# Nanobody design review: a Rap1a immunity protein domain

The target was a Rap1a immunity protein domain-containing protein from Alphaproteobacteria: MRKSSLAQIAAITAIAFASSMPTYAASESVKTKEFLTYDYASQEYFIKLTINTATVIATQIRPDMAQCIASWYGDTPAETKKKDAEILATMKRLPETYPSAVLIAILQKHCGKFGK

The starting binder was a 120-residue nanobody: QVQLQESGGGLVQPGGSLRLSCAASGLTDDVDFESWYRQAPGKERELVATTSTGGFYTQYADSVKGRFTISRDNAKNTVSLQMNSLKPEDTAVYYCNLVELPDDGADQYWGQGTQVTVSS

Predicted starting complex, target first:
Amino acid sequence: MRKSSLAQIAAITAIAFASSMPTYAASESVKTKEFLTYDYASQEYFIKLTINTATVIATQIRPDMAQCIASWYGDTPAETKKKDAEILATMKRLPETYPSAVLIAILQKHCGKFGK
Amino acid sequence: QVQLQESGGGLVQPGGSLRLSCAASGLTDDVDFESWYRQAPGKERELVATTSTGGFYTQYADSVKGRFTISRDNAKNTVSLQMNSLKPEDTAVYYCNLVELPDDGADQYWGQGTQVTVSS
């Protein structure tokens, strides 16, 4: 049954995607101090996902901010690795906040605020 | 120099209310986060409430959710903590904390604290 196979593939894909989301990002109850104990790959994934999402949102409501975020973060591994390190250093000074809140504040400080 | 002055502490009976205020002077740029912390005798300082200046992020400690409300008055450049249904375990020195994110890093400022005592 090809019709039910396609529907089940879509449902299975949605379930697998939901189950692969990082718990700390989905629950957002993880504080920065705990986030900083995670391995670097998890930290890097969170940072890149959050920046990509913020840029997509900015493209729709603040295109100049989207360009600023892209230019500020960079597009080579060397550039983005340097920015990830700076972001993590700022997070170390704010252990009782949440990583997403710190990251959004950093983007807004450099590139203007989303809600103007 | 940035200076923070807390006010509004005091002695109150269980179930009572207090409103803390934090007045800031000497700020050179926009504040990014505003927080209240508390420290009971012999304990580590703990976060009570945090809010971002734009309001995109607000957090409360589990022990105070539903009882405490953090708010900001932009015209007066003050941050406040409304504390309702106070319990003896809320007894502590309460500190105001402001965070500015400059080009790189983070600058934090602390007040000297105001005593809150909940006792019959």
């Amino acid at each position: 049954m090809r019709k039910s196979s396609l529907a089940q593939i879509a449902a299975i894909t949605a379930i697998a995607f939901a189950s692969s989301m990082p718990t700390y990002a989905a629950s957002e109850s993880v504080k920065t101090k705990e986030f900083l104990t995670y391995d670097y790959a998890s930290q890097e994934y969170f940072i890149k996902l959050t920046i990509n999402t913020a840029t997509v949102i900015a493209t729709q409501i603040r295109p100049d901010m989207a360009q600023c975020i892209a230019s500020w973060y960079g597009d080579t591994p060397a550039e983005t690795k340097k920015k990830d390190a700076e972001i993590l250093a700022t997070m170390k000074r704010l252990p009782e906040t949440y990583p997403s809140a710190v990251l959004i504040a950093i983007l807004q400080k450099h590139c203007g605020k989303f809600g103007k | 120099q940035v200076q923070l002055q807390e006010s509004g502490g005091g002695l109150v009976q269980p179930g009572g209310s207090l409103r803390l205020s934090c007045a800031a002077s000497g700020l050179t740029d926009d504040v990014d986060f505003e927080s209240w912390y508390r420290q009971a005798p012999g304990k580590e300082r703990e976060l009570v409430a945090t809010t971002s200046t734009g309001g995109f992020y607000t957090q409360y400690a589990d022990s105070v959710k539903g009882r405490f409300t953090i708010s900001r008055d932009n015209a007066k450049n003050t941050v406040s903590l409304q504390m309702n249904s106070l319990k003896p375990e809320d007894t502590a020195v309460y500190y105001c904390n402001l965070v500015e994110l400059p080009d790189d890093g983070a600058d934090q400022y602390w007040g000297q604290g105001t005593q809150v005592t909940v006792s019959s």

The site was largely helical. In the starting complex, binder F33, F56, Y57 and L101 covered a hydrophobic patch around target A101 and A105. CDR1 reached target K109, CDR3 met target R93 and L94, and framework residues Y37 and L47 lay against target E96 in a loop.

Residues are numbered sequentially along each chain, not by an antibody scheme. All structures and binding effects here came from computation, not measurement. Each design was built on and compared with the baseline, the best design up to that point.

## Design 1: S52M

Binder S52, in CDR2, had no stable target contact. With S52M, predicted affinity held steady, and the baseline stayed. The methionine settled against target A101, I104 and A105, but the pose shifted and binder F56 left those residues for target G115. One hydrophobic contact may simply have replaced another.

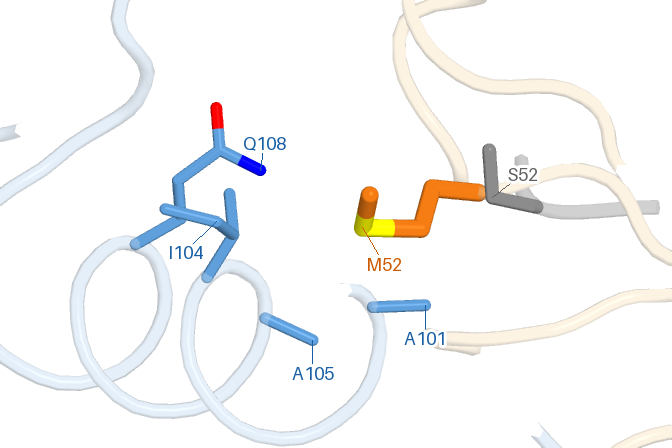
S52M, with the old side chain in gray, the new one in orange, and target A101, I104, A105 and Q108 in blue. Dashes in these pictures mark polar contacts in a single prediction; the description keeps to bonds found in a majority of the models.

## Design 2: D30G

Binder D30, in CDR1, hydrogen-bonded to target K109 through its backbone. The D30G variant looked neither better nor worse in the prediction and was not kept. Glycine preserved the bond, which needed no side chain, although binder D32 lost its packing against target K109.

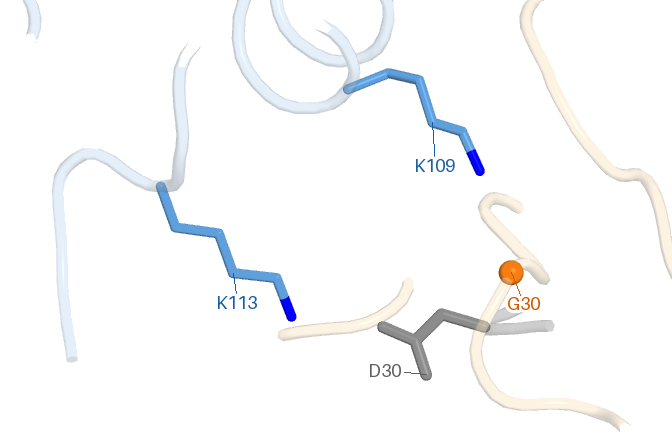
D30G beside target K109 and K113.

## Design 3: D104N

Binder D104, in CDR3, made no lasting contact with the target. The D104N variant was predicted to bind as well as the baseline, which remained in place. Asparagine found no partner either, so removing the charge alone seemed to offer little.

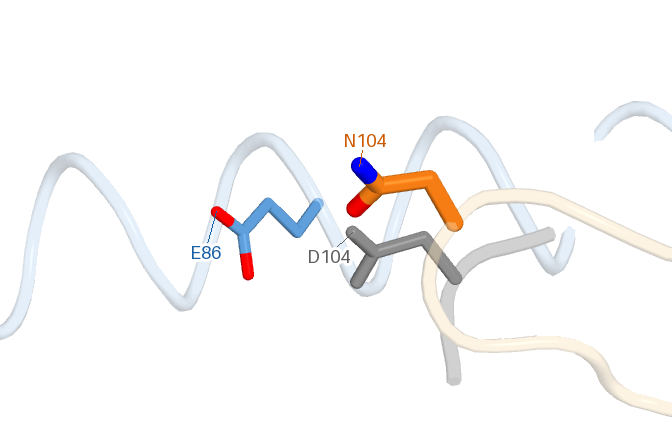
D104N with target E86.

## Design 4: Y57V and L101E

Binder Y57, in CDR2, rested on target Y98 and A101, and binder L101, in CDR3, on target A105 and I106. With Y57V and L101E, modelled binding was severely impaired, and both were dropped. No reliable pose emerged. Losing an aromatic ring or placing a charge against hydrophobic residues could each have been costly, but their effects were not separated.

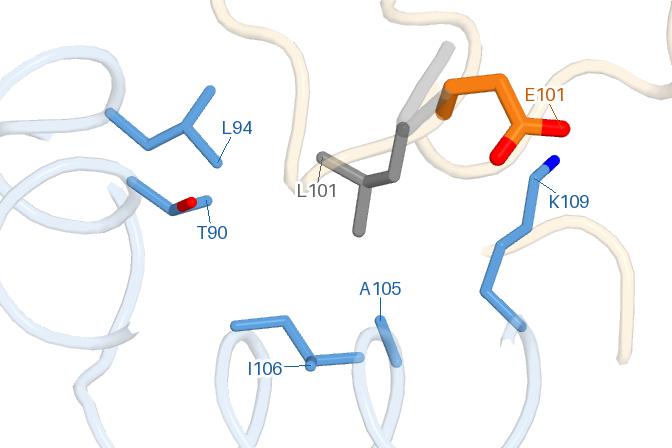
L101E, laid onto the earlier design's pose, with target T90, L94, A105, I106 and K109.

## Design 5: A106W

Binder A106, in CDR3, touched target L94 and made a backbone hydrogen bond to target R93. The computed call on A106W was worse, so alanine stayed. Tryptophan lay against target R93, but the pose shifted, and binder residues 106 and 108 both lost their hydrogen bonds to that arginine. The ring was probably too bulky for the loop to sit close.

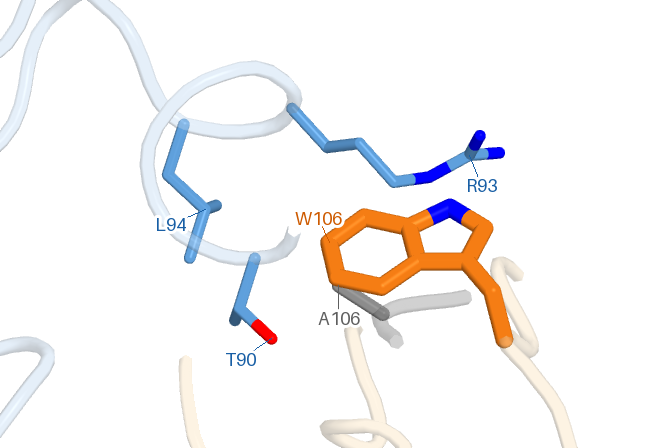
A106W with target T90, R93 and L94.

## Design 6: D104G

D104G removed a CDR3 side chain that had no steady partner on the target. Once it was in the sequence, predicted affinity was higher, and this design became the baseline. Glycine grazed target E86, A89 and T90, and binder D103 gained a hydrogen bond to target H110. Since asparagine had not helped, glycine's small size or backbone freedom was a likelier cause than the loss of charge.

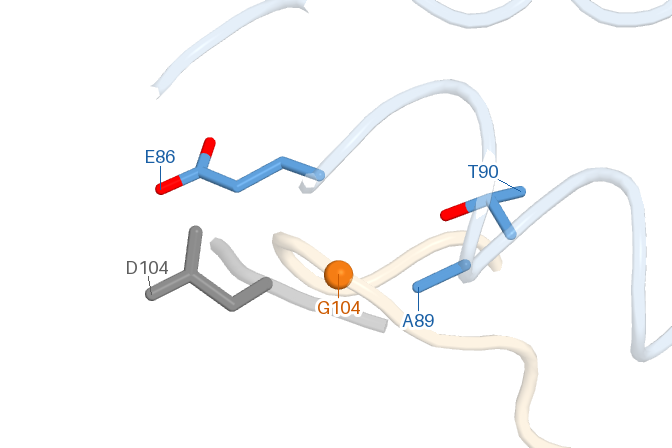
D104G, with the old binder laid onto the new pose, near target E86, A89 and T90.

## Design 7: A106R

Binder A106 now lay against both target R93 and L94, still bonded to the former. A106R lowered predicted affinity and was discarded. The new arginine only brushed target R93, and hydrogen bonds vanished along CDR3: from binder D103 to target H110, binder G105 to target T90, and binder residues 106 and 108 to target R93. Bulk probably unseated the loop, perhaps aided by charge repulsion.

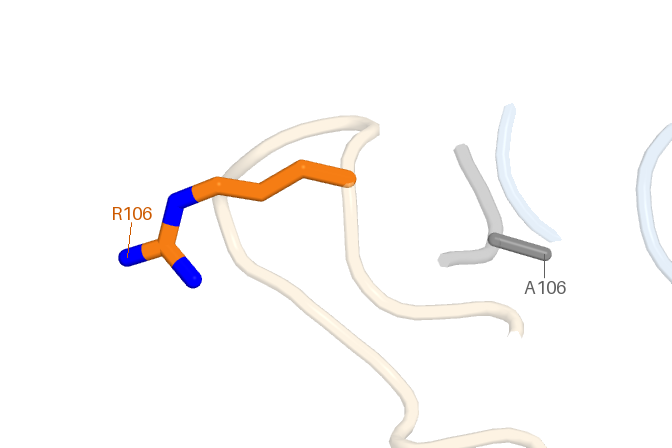
A106R, with the old binder laid onto the new pose and no target residue near enough to draw.

## Design 8: E34M and G104D

Binder E34, in CDR1, had no stable contact, while binder G104 skimmed target E86, A89 and T90. The variant with E34M and G104D looked like a worse binder in the model and was set aside. Neither new residue engaged the target, and binder F33 lost contact with target T97, though binder D103 gained packing on target H110. Reversing the earlier glycine gain was the likely cause, but this pair alone could not show it.

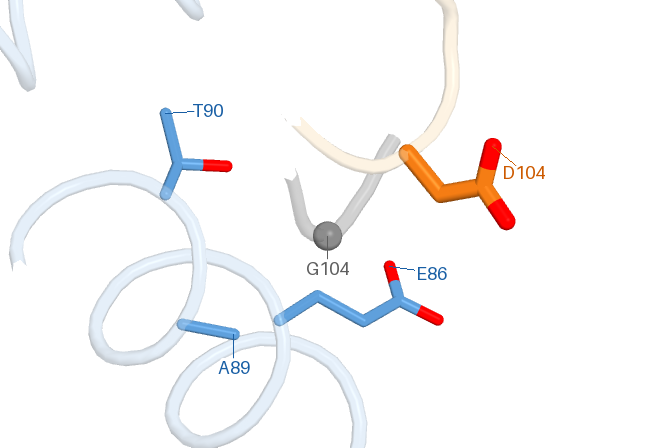
G104D with target E86, A89 and T90.

## Design 9: D30S

Binder D30 still held target K109 through its backbone. The D30S variant was computed to be as good a binder as the baseline and was not adopted. Serine kept the bond, as glycine had, and binder F33 lost contact with target A101 at no evident cost.

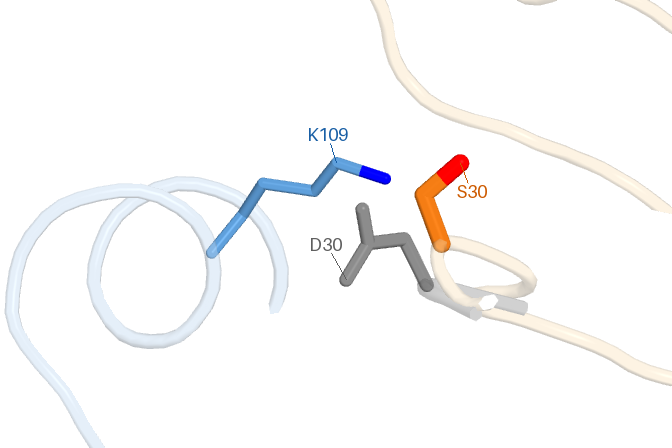
D30S beside target K109.

## Design 10: S52M

Binder S52 remained without a steady contact in the baseline carrying D104G. With S52M, predicted binding improved, and the mutation was carried forward. Methionine again displaced binder F56 from target A101, I104 and A105, but this time binder T53 gained a backbone hydrogen bond to target K113. That bond may explain why a previously neutral mutation helped in this background.

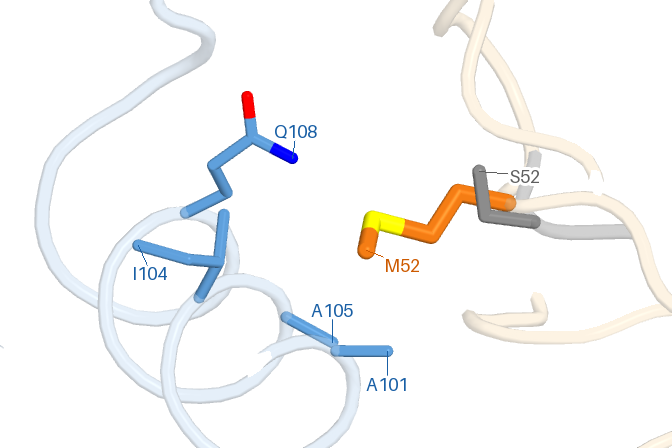
S52M with target A101, I104, A105 and Q108.

## Design 11: T53S

Binder T53, in CDR2, supplied that backbone bond to target K113. For T53S, the predicted call was no difference, and threonine stayed. Serine touched the lysine only lightly, which cast doubt on the bond as the sole explanation for the preceding gain.

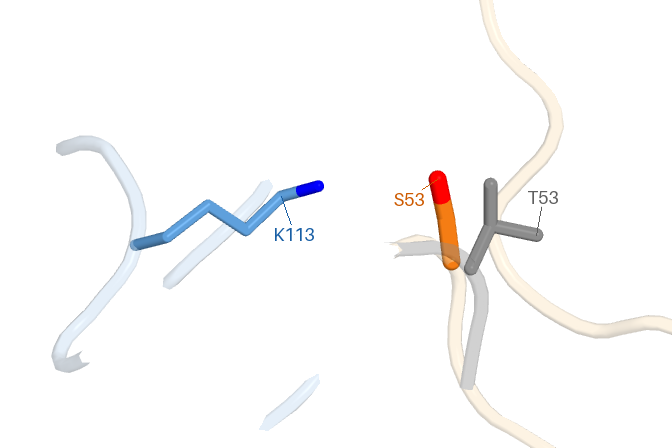
T53S beside target K113.

## Design 12: L101V

Binder L101 sat against target A105 and I106. Once L101V was in place, expected affinity was lower, so leucine was retained. Valine touched the same residues plus target T90 and K109, so the contacts did not explain the loss. Its shorter, β-branched side chain may have filled the space less well.

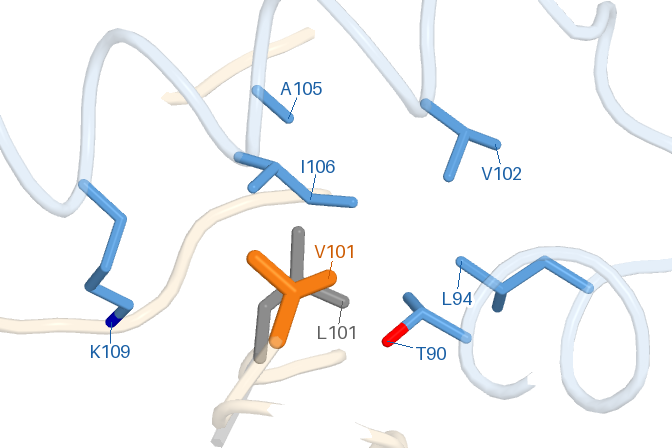
L101V among target T90, L94, V102, A105, I106 and K109.

## Design 13: G54K

Binder G54, in CDR2, made only glancing contact with target K113. G54K raised predicted affinity and entered the baseline. Lysine packed against target Q108 and bonded to it through the binder backbone, while binder T53 lost its bond to target K113. No salt bridge appeared, so the gain probably came from a better fit against the helix.

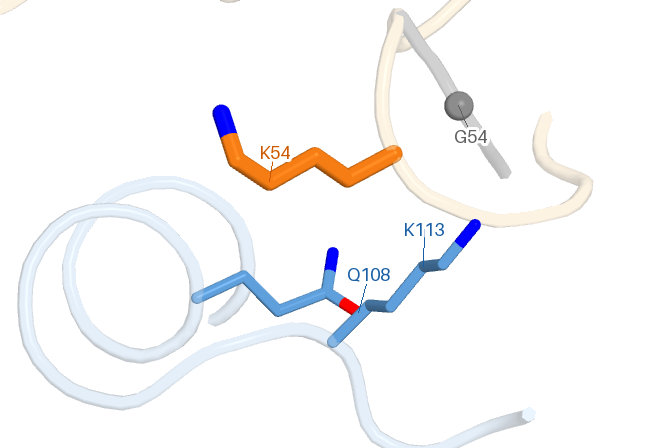
G54K, with the old binder laid onto the new pose, near target Q108 and K113.

## Design 14: P102L and Q108H

In CDR3, binder P102 brushed target T90 and K109, and binder Q108 hydrogen-bonded to the backbone of target R93. The variant with P102L and Q108H looked like a better binder in the prediction and became the baseline. Histidine kept the bond and added packing on target R93, while binder L102 and G104 gained backbone bonds to target T90. Binder F33 lost contact with target A101, and binder A106 with target L94. Replacing proline freed a backbone NH, which may have helped, but neither mutation was tested alone.

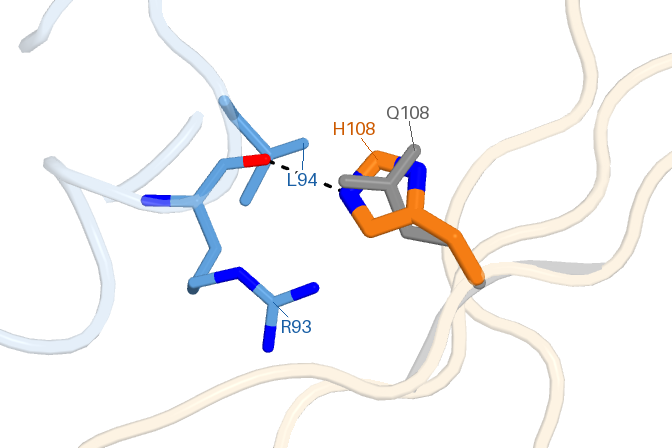
Binder Q108H with target R93 and L94.

## Design 15: A106W

In the revised CDR3, binder A106 packed against target R93 and kept its backbone bond there. The A106W variant was predicted to be a far worse binder than the baseline and was dropped. It yielded no dependable pose, consistent with there being little room at this position.

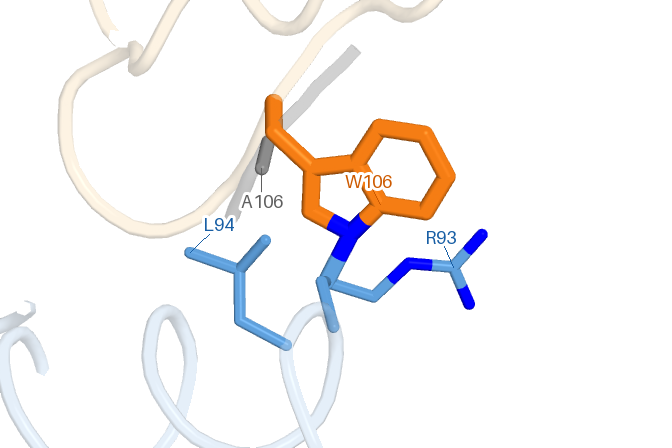
A106W with target R93 and L94.

## Design 16: F33W and A106Q

Binder F33, in CDR1, nestled among target L94, T97, V102 and A105, while binder A106 held target R93. With F33W and A106Q, computed binding was severely impaired, and neither was kept. The complex could not be modelled with confidence. Both mutations added bulk at close contacts, and given the earlier losses at position 106, F33W could not be singled out.

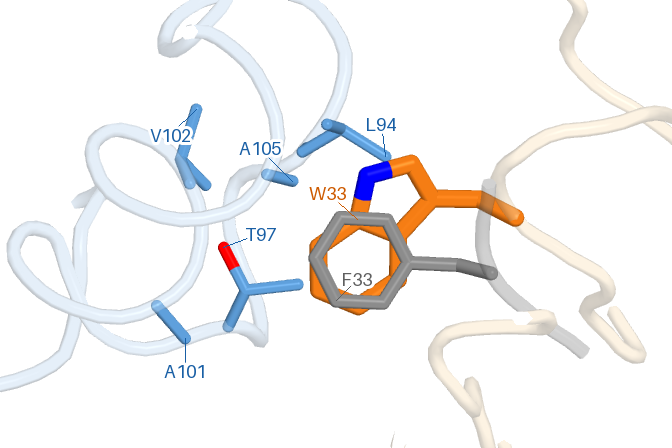
F33W among target L94, T97, A101, V102 and A105.

## Design 17: D32N and G55V

Binder D32, in CDR1, packed against target K109 and formed a salt bridge with it, while binder G55, in CDR2, grazed target K113. The predicted call on D32N with G55V was worse, and the baseline stood. Asparagine only skimmed target A105 and K109. Valine met target Q108 and binder F33 regained target A101, but binder D30 and K54 lost their backbone bonds to the target. The missing salt bridge, a distorted CDR2 turn, or both could have been responsible.

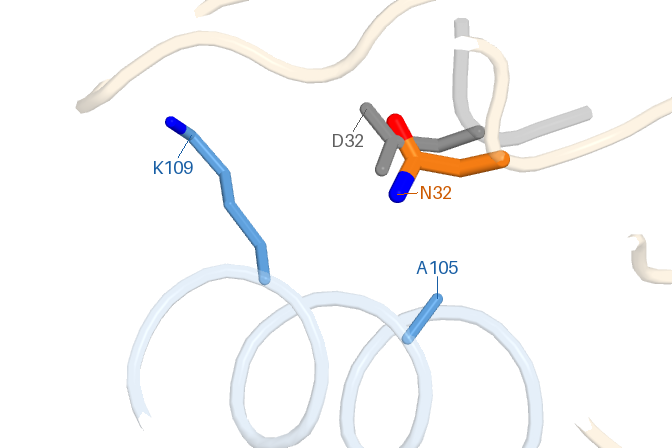
D32N with target A105 and K109.

## Design 18: E34M

Binder E34 still had no lasting target contact. With E34M alone in the sequence, predicted affinity was unchanged, and glutamate stayed. Methionine also found no partner, which supported G104D as the cause of the loss in design 8.

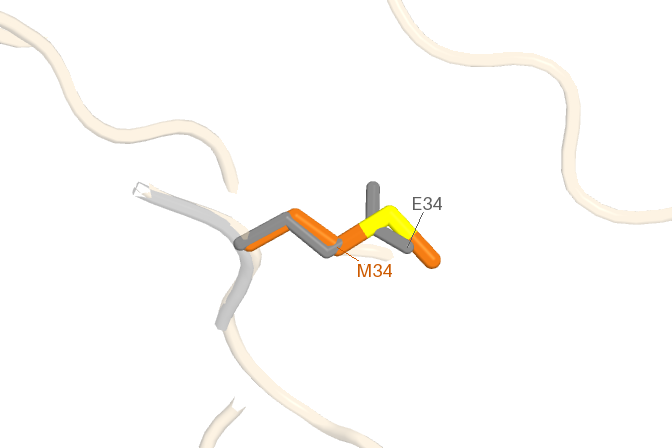
E34M, with no target residue near enough to draw.

## Design 19: D30N

Binder D30 retained its backbone bond to target K109. When the binder was modified by D30N, modelled affinity held steady, and the baseline was kept. Asparagine made the same bond, again suggesting that the side chain mattered little.

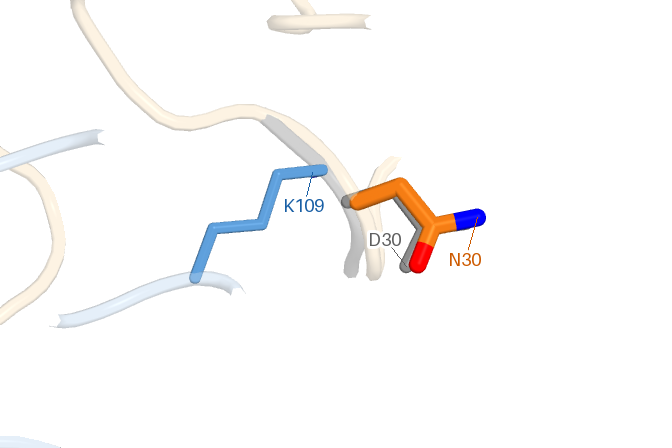
D30N beside target K109.

## The resulting binder

The best was design 14, carrying S52M, G54K, P102L, D104G and Q108H. It was predicted to bind far better than the start, with a confidently modelled interface.

Its sequence was: QVQLQESGGGLVQPGGSLRLSCAASGLTDDVDFESWYRQAPGKERELVATTMTKGFYTQYADSVKGRFTISRDNAKNTVSLQMNSLKPEDTAVYYCNLVELLDGGADHYWGQGTQVTVSS

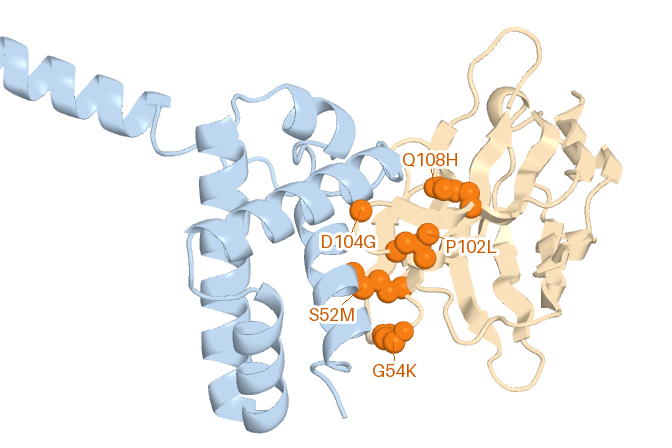
The whole final complex, with the target in pale blue, the binder in pale orange and the side chains that differ from the start as orange spheres.

## What this target wants from a binder

The predictions favored hydrophobic cover for the target helix around A101 and A105, supplied by binder F33, M52, Y57 and L101. Leucine did better than valine at binder position 101, and methionine at 52 helped only after D104G. At the edge of this patch, the favored design set binder K54 against target Q108 and the acidic binder D32 against target K109. Binder D32, F33 and Y57 were mutated only in pairs, so their individual requirements remained uncertain.

The predictions also favored a CDR3 lying close enough to hydrogen-bond through its backbone to target T90 and R93. That meant small residues, glycine at binder position 104 and alanine at 106, with L102 and H108 supported as a pair. Binder positions 30, 34 and 53 tolerated the mutations tried but gained nothing from them.

The clearest thing to avoid was bulk at binder position 106, where every design with a larger residue was predicted to bind worse. Restoring aspartate at 104 also looked unfavorable, as did, on paired evidence only, a charge at 101 or the loss of the acid at 32.